The target is a DUF1033 family protein from Sporosarcina, and the sequence used may represent a single domain of it. Its binding site spans helix, strand and loop segments, and combines exposed aromatic side chains with acidic and basic ones.

Target sequence: MYEVIYMKADYEPWWMFEGWEEMVRLRQSFEELEEAIAFANSIMDEMRGCFSKEKTRKEAFTAFWNPGESTYCDGCDDDMQLYHGVFMLHDKKPFCFVKEK

The binder is a nanobody (VHH) of 121 residues, with this starting sequence: QWQLVESGGGLVQAGGSLRLSCTASGFTKPIKMMGWYRQTAGNEREWVAWIRYGRDANYADSVKGRFTISRDNAKNTVYLQMNSLKPEDTAVYYCAAKWYPPGDGEEIEYWGQGTPVTVSS

Predicted complex (target, then binder):
Amino acid sequence: MYEVIYMKADYEPWWMFEGWEEMVRLRQSFEELEEAIAFANSIMDEMRGCFSKEKTRKEAFTAFWNPGESTYCDGCDDDMQLYHGVFMLHDKKPFCFVKEK
Amino acid sequence: QWQLVESGGGLVQAGGSLRLSCTASGFTKPIKMMGWYRQTAGNEREWVAWIRYGRDANYADSVKGRFTISRDNAKNTVYLQMNSLKPEDTAVYYCAAKWYPPGDGEEIEYWGQGTPVTVSS
Repeated sequence: MYEVIYMKADYEPWWMFEGWEEMVRLRQSFEELEEAIAFANSIMDEMRGCFSKEKTRKEAFTAFWNPGESTYCDGCDDDMQLYHGVFMLHDKKPFCFVKEK
Repeated sequence: QWQLVESGGGLVQAGGSLRLSCTASGFTKPIKMMGWYRQTAGNEREWVAWIRYGRDANYADSVKGRFTISRDNAKNTVYLQMNSLKPEDTAVYYCAAKWYPPGDGEEIEYWGQGTPVTVSS
């Protein structure tokens, strides 16, 4: 089973810090890989229309962001940059579907 | 300028403990992410633990329950308490910091010079 994840957090998705599931905004399951890839690519195309920055890590995780979109961190006494993360899981593990350049 | 300085490495018998520390200097604001990597000969650096300013700590599976990362935010210092050490923990331990320049969101990585830890059987 393949899952496409969109998350919004004050860290890039490739960290997968404990509790990352609480940051998830969309989680869609697919039986077929091709459907999952098509859905993931459609989300990434939308993100490219909205955000000026993009970075991919480990061939699996992509972060999108606009510099200055932030949230206040009480524990930090500072603003934290927000990142929009997209990645895919296969059987609950990160799946490499993006080639890094 | 900026520096990351590690200390606390050394030789210890299996089952023993060590405490590593890393102090960051030359930064004008608290560093948001600090942590530890380790490297054995012939291998790539392996992530050990990260702690984010004002957030919870995170650990690699291989050290959960044995290692504890903590930080002193006022001093930009991070600590790694290593308990129940095994010969497999033998490595050079590197302090790392992630710096995010204002207004960019792109990270810059800083590394210490490393502190060797040897765990004998």

All structures and effects on binding reported here come from computation, and none is measured experimentally. Residues are numbered sequentially along each chain rather than by an antibody scheme.

In the starting design, binder residues M33, W50 and K98 gather around target W15, while binder M33, R52 and N58 touch target F17. Binder K32 forms a salt bridge with target D78, and binder R52 and R55 pair with target D10. In the binder's CDR3 loop, Y100 hydrogen-bonds to target E12 and E106 pairs with target K55. Each round mutates the running best, which is initially this design.

Round 1 assesses M33->I in CDR1, and its predicted binding is stronger than that of the starting design. Isoleucine rests against target W15 and F17 as methionine does, so its more rigid, branched shape may simply fit these rings better. Contacts in the binder's CDR2 also change: W50 and D56 reach target F17, and A57 gains a backbone hydrogen bond with target E18. Binder N58 loses both of those partners, and R55 loses its salt bridge to target D10. The mutation is carried forward.

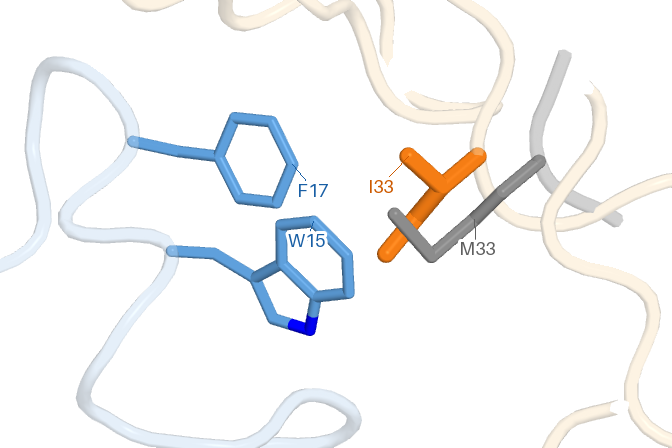
Binder M33->I beside target W15 and F17, with the old side chain in gray, the new one in orange and target residues in blue. In every panel, a dashed line is a polar contact in that particular model; the text follows the consensus of the predictions, so the two can differ.

In round 2, the computed change in binding for Y100->K in CDR3 is a decrease. Tyrosine lies against target E12 and hydrogen-bonds to it and to W15, whereas lysine only grazes target Q81 and Y83. Binder E106 also loses its hold on target K53, K55 and W65. A flexible cation appears to be a poor substitute for the phenol ring, even near an acidic residue, and tyrosine stays.

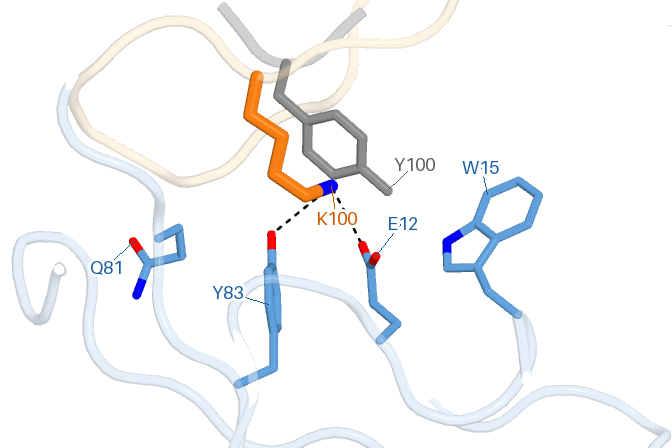
Binder Y100->K with target E12, W15, Q81 and Y83.

Round 3 combines I33->L, A57->K, D104->M and E106->A, and predicted affinity is far lower than for the running best. The variant cannot be placed reliably on the target, so its contacts are unknown. Alanine cannot form the salt bridges that binder E106 makes with target K53 and K55, but the loss cannot be assigned to any one mutation. None is kept.

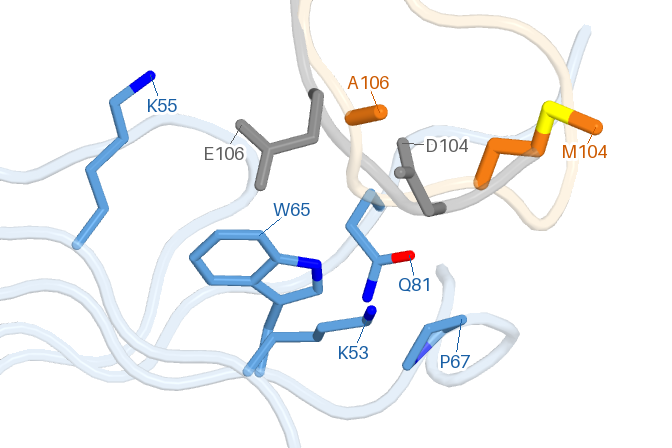
Binder E106->A and D104->M with target K53, K55, W65, P67 and Q81.

Round 4 tests D104->T alone, and the prediction is that this CDR3 change is probably neutral. Both residues hydrogen-bond to target W65 through their backbone, which may explain why the side chain matters little. Binder K32 gains a contact with target Y11, but the running best is not replaced.

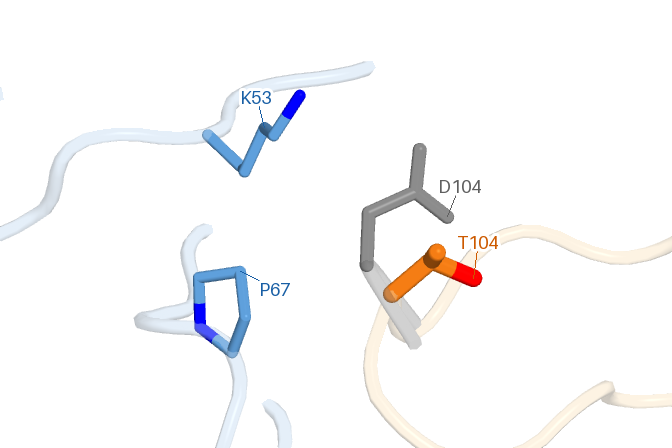
Binder D104->T near target K53 and P67.

The variant assessed in round 5 is Y100->W, and its modelled binding is weaker than that of the running best. Tryptophan keeps the interactions with target E12, adds a hydrogen bond to target Y83, and leans on target W15 instead of hydrogen-bonding to it. Binder E106 loses its salt bridge with target K53, suggesting that the larger ring is accommodated at a cost elsewhere in CDR3. The mutation is dropped.

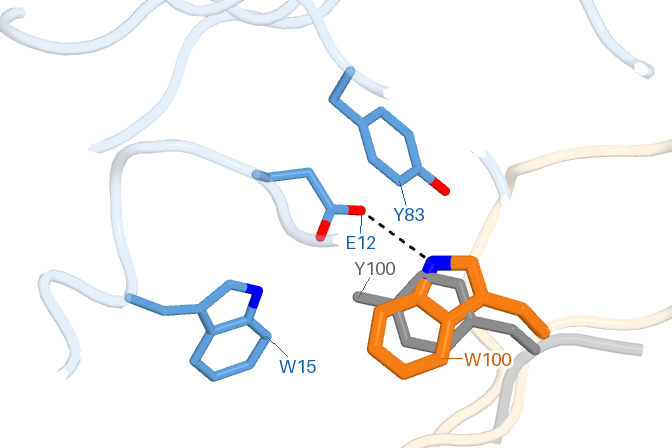
Binder Y100->W with target E12, W15 and Y83.

For Y100->D in round 6, the computed change in binding is a large decrease. No dependable binding geometry emerges, and the variant is discarded. Aspartate removes the ring and would bring a negative charge near target E12, either of which could be unfavorable.

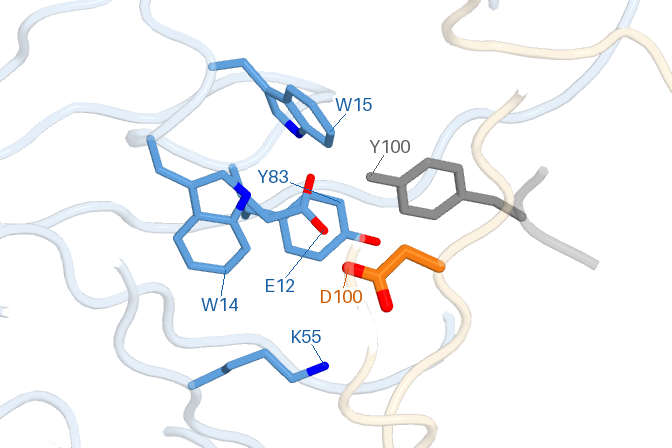
Binder Y100->D, laid onto the earlier design's pose, with target E12, W14, W15, K55 and Y83.

Round 7 introduces Y100->H, with predicted affinity far below that of the running best. The model again fails to settle on a complex. Histidine is aromatic and can hydrogen-bond, but it may be too short to reach target E12 and W15 as tyrosine does. Tyrosine is retained.

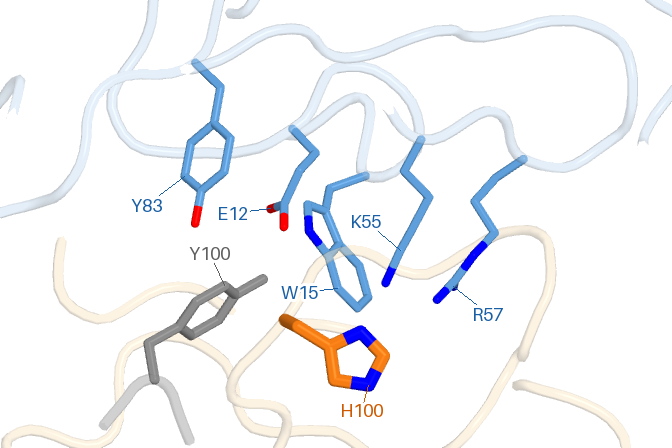
Binder Y100->H, laid onto the earlier design's pose, with target E12, W15, K55, R57 and Y83.

In round 8, A57->F in CDR2 is expected to give a worse binder. The backbone hydrogen bond with target E18 persists, and the new ring adds packing against that residue. These contacts do not explain the decline, and the mutation is not kept.

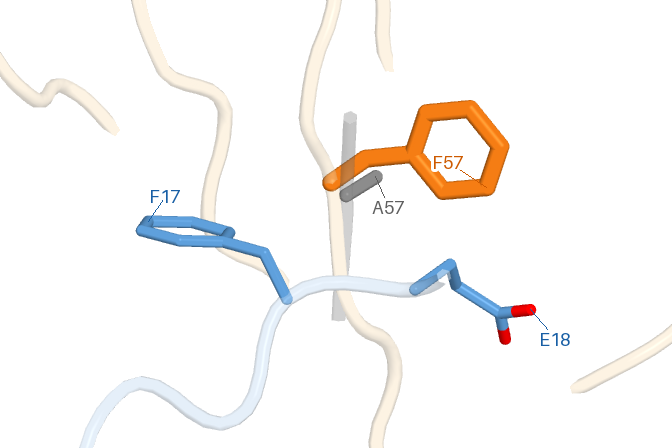
Binder A57->F beside target F17 and E18.

Round 9 assesses Y100->R, whose predicted binding is far weaker than that of the running best. The variant has no trustworthy placement and is set aside. Arginine could in principle pair with target E12, but as with lysine, opposite charge does not seem to replace the fit of tyrosine.

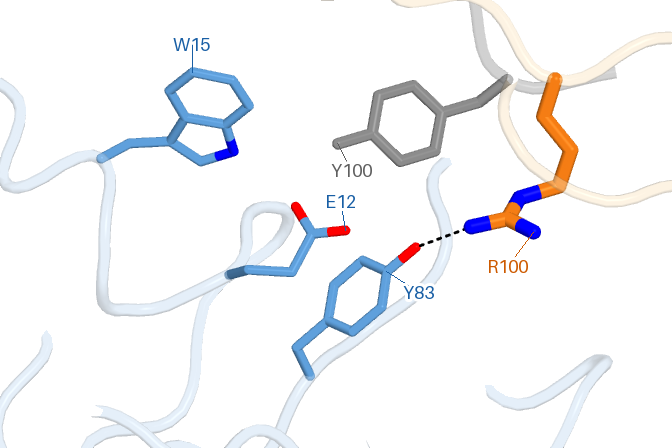
Binder Y100->R with target E12, W15 and Y83.

For R52->H in CDR2, tested in round 10, the computed change in binding is an increase. Histidine gives up the salt bridge with target D10 but stays against target Y11 and F17. Binder K32 gains contact with target Y11 and binder N58 with target F17, while binder K29 loses a salt bridge to target D78. A compact ring may suit this aromatic patch well enough to outweigh the lost charge pairs. The variant becomes the running best.

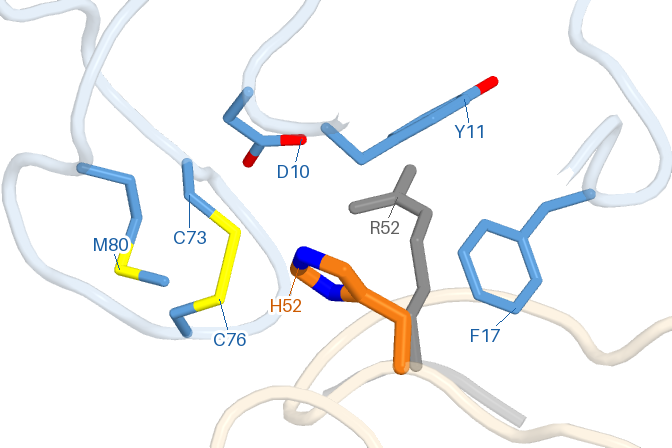
Binder R52->H with target D10, Y11, F17, C73, C76 and M80.

Round 11 combines K32->N, I33->F, H52->Y and Y100->R, and predicted affinity is far lower than for the running best. No reliable complex is obtained, and the set is dropped. Y100->R is very damaging alone in round 9 and could suffice here, so little can be inferred about the other mutations.

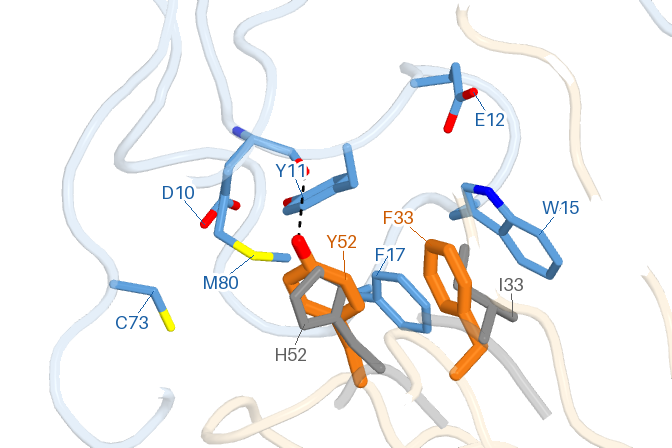
Binder H52->Y and I33->F with target D10, Y11, W15, F17 and M80.

In round 12, G105->I in CDR3 is expected to give a far worse binder. The glycine backbone hydrogen-bonds to target Y83, while the isoleucine variant cannot be positioned with confidence. A branched side chain may lack room here or prevent a backbone shape that glycine allows. Glycine stays.

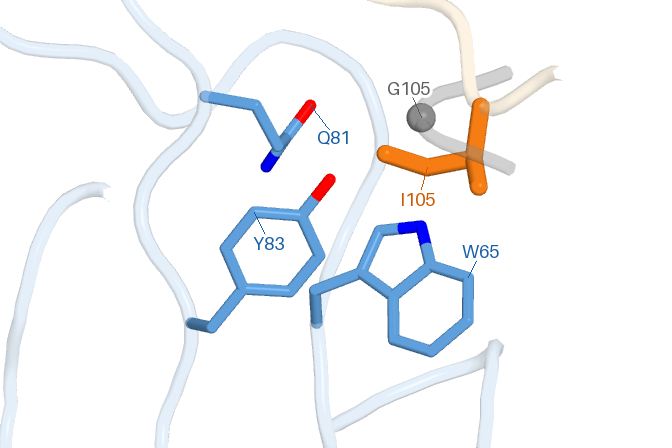
Binder G105->I with target W65, Q81 and Y83.

The variant assessed in round 13 is W50->I in CDR2, and its modelled binding is stronger than that of the running best. The smaller side chain still touches target W15 and F17. In the binder's CDR1, K29 regains its salt bridge with target D78, P30 meets target C76, and K32 trades packing on target Y11 for D10. Less bulk may let the binder settle more favorably, and the mutation is carried forward.

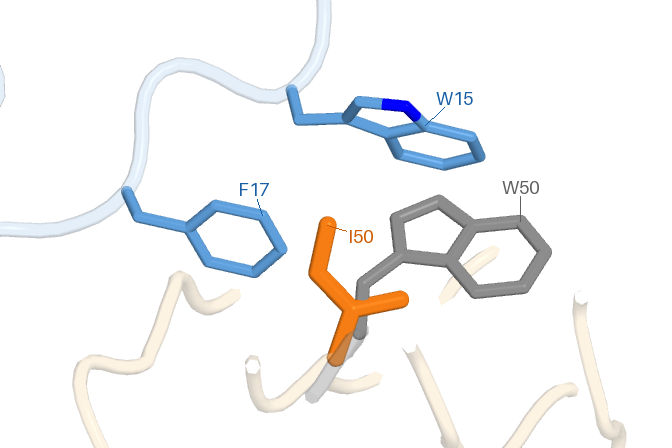
Binder W50->I beside target W15 and F17.

For the combination of I33->Y, I50->S, G105->V and E106->Y in round 14, the computed change in binding is a large decrease. The binding geometry is unresolved. The set replaces both isoleucines facing target W15 and F17, the loop glycine, and the acidic partner of target K53 and K55, so several causes are plausible. It is not adopted.

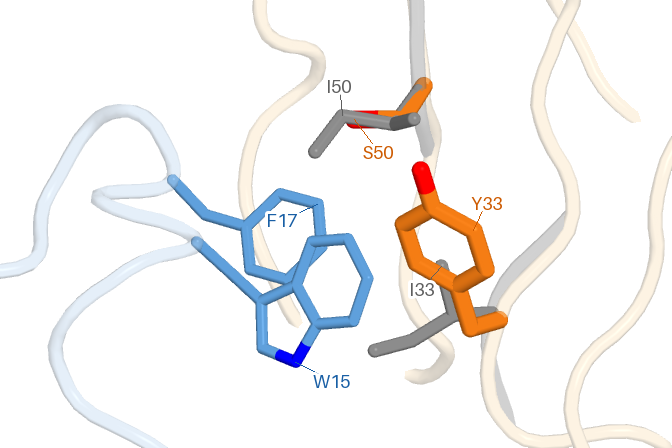
Binder I33->Y and I50->S, laid onto the earlier design's pose, with target W15 and F17.

Round 15 introduces Y100->E, with predicted affinity below that of the running best. The hydrogen bonds to target E12 and W15 give way to a negative charge close to E12, and the binder shifts, possibly through repulsion. Its CDR2 gains contacts with target D10, F17 and E18, but its CDR1 loses contacts with target D10, C76 and D78. The running best is unchanged.

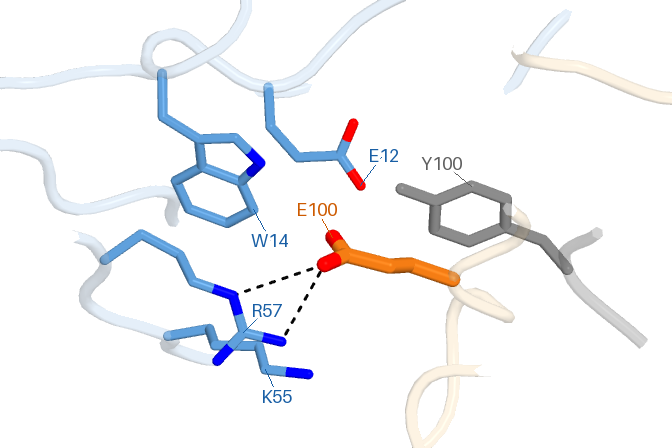
Binder Y100->E, with the old binder laid onto the new pose, near target E12, W14, K55 and R57.

In round 16, K29->R, P30->R, A57->V and D104->T together are expected to give a better binder. Binder R29 makes no stable contact, but R30 takes over the salt bridge with target D78, hydrogen-bonds to the backbone of target D79 and lies against target M80. Binder V57 and T104 preserve the backbone bonds to target E18 and W65. Elsewhere, binder D56 gains target F17, while K32 loses packing on target D10 and Y53 loses target C73 and G75. The reach of R30 toward this acidic stretch is a plausible source of the gain, although no variant isolates it. All four mutations are carried forward.

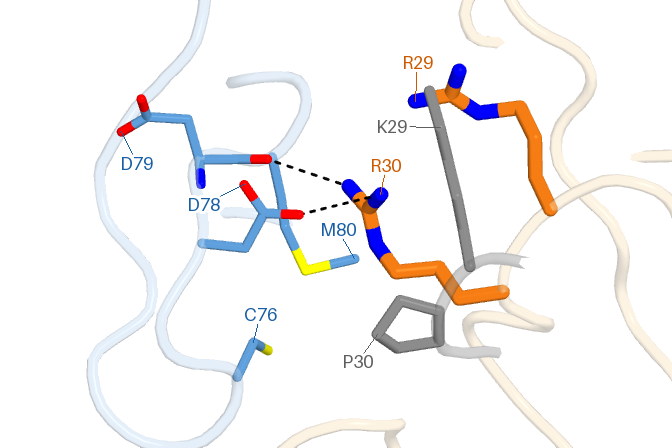
Binder P30->R and K29->R with target C76, D78, D79 and M80.

Round 17 assesses N58->L in CDR2, whose predicted binding is weaker than that of the running best. Asparagine hydrogen-bonds to the backbone of target W15 and M16 and touches M16 and F17, whereas leucine keeps only the F17 contact. Binder Y100 also loses its hydrogen bond to target W15, and binder D56 approaches the like-charged target D10. New contacts from binder K32 to target Y11 and E12 apparently do not compensate, and asparagine stays.

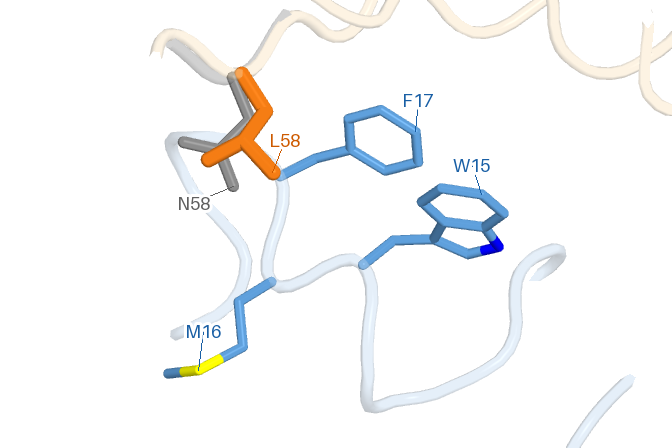
Binder N58->L with target W15, M16 and F17.

For I50->M in round 18, the computed change in binding is a decrease. Both residues touch target W15 and F17, so the contacts leave the difference unexplained, though methionine's flexibility could carry a cost. Isoleucine is retained.

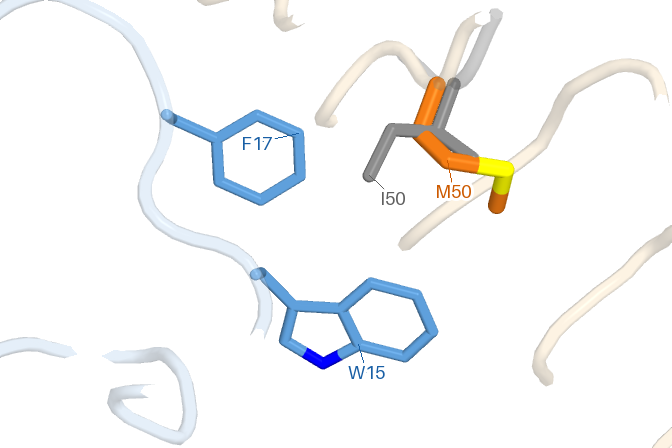
Binder I50->M beside target W15 and F17.

Round 19 applies Y100->K to the current running best, and predicted affinity is far lower. Lysine finds no lasting partner in place of target E12 and W15, and the binder moves. Binder K32 and Y53 gain contacts with target D10, and K32 also with Q81, but binder H52, N58 and K98 lose their packing on target Y11, F17 and W15, respectively. This suggests that tyrosine helps orient the wider interface, and the mutation is rejected.

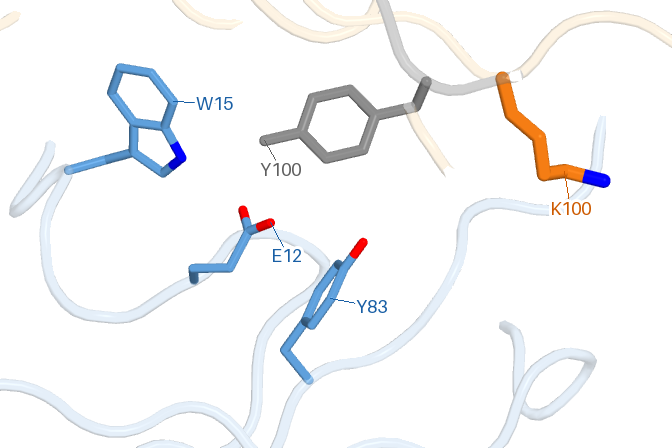
Binder Y100->K with target E12, W15 and Y83.

The best design overall is that of round 16, which carries K29->R, P30->R, M33->I, W50->I, R52->H, A57->V and D104->T. It is predicted to bind far better than the starting design, and its interface is modelled with confidence.

Final sequence: QWQLVESGGGLVQAGGSLRLSCTASGFTRRIKIMGWYRQTAGNEREWVAIIHYGRDVNYADSVKGRFTISRDNAKNTVYLQMNSLKPEDTAVYYCAAKWYPPGTGEEIEYWGQGTPVTVSS

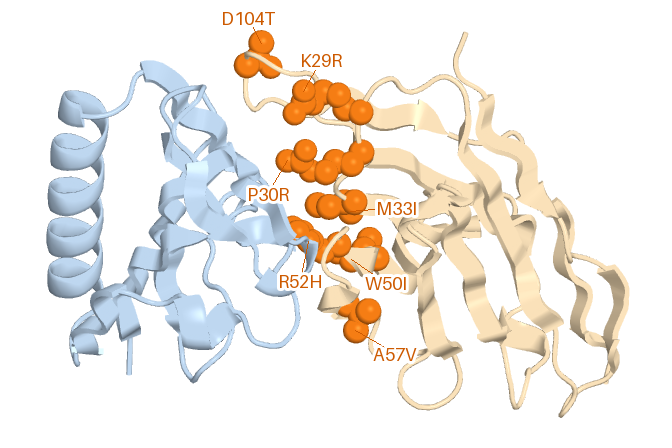
The whole final complex, with the target in pale blue, the binder in pale orange and side chains that differ from the start as orange spheres.

The predictions favor a binder that covers target W15 and F17 with compact, branched hydrophobic side chains, with isoleucine the best of those tried at binder positions 33 and 50. Around this center, they favor histidine at 52 against target Y11 and F17, and asparagine at 58 to bond with the target backbone. Arginine at binder position 30 complements target D78, D79 and M80, although its benefit is seen only in combination. In CDR3, the preferred residues are tyrosine at 100 for target E12 and W15, and glycine at 105 beside target Y83. Glutamate at 106 appears useful opposite target K55 and W65, but is never mutated alone. Binder positions 57 and 104 bond through the backbone and accommodate modest side chains such as valine and threonine, respectively.

The predictions argue against phenylalanine at binder position 57, leucine at 58, bulk at 105 and every tested replacement of Y100, whether acidic, basic or aromatic. At this site they appear to favor close fit and well-placed hydrogen bonds over added size or charge alone.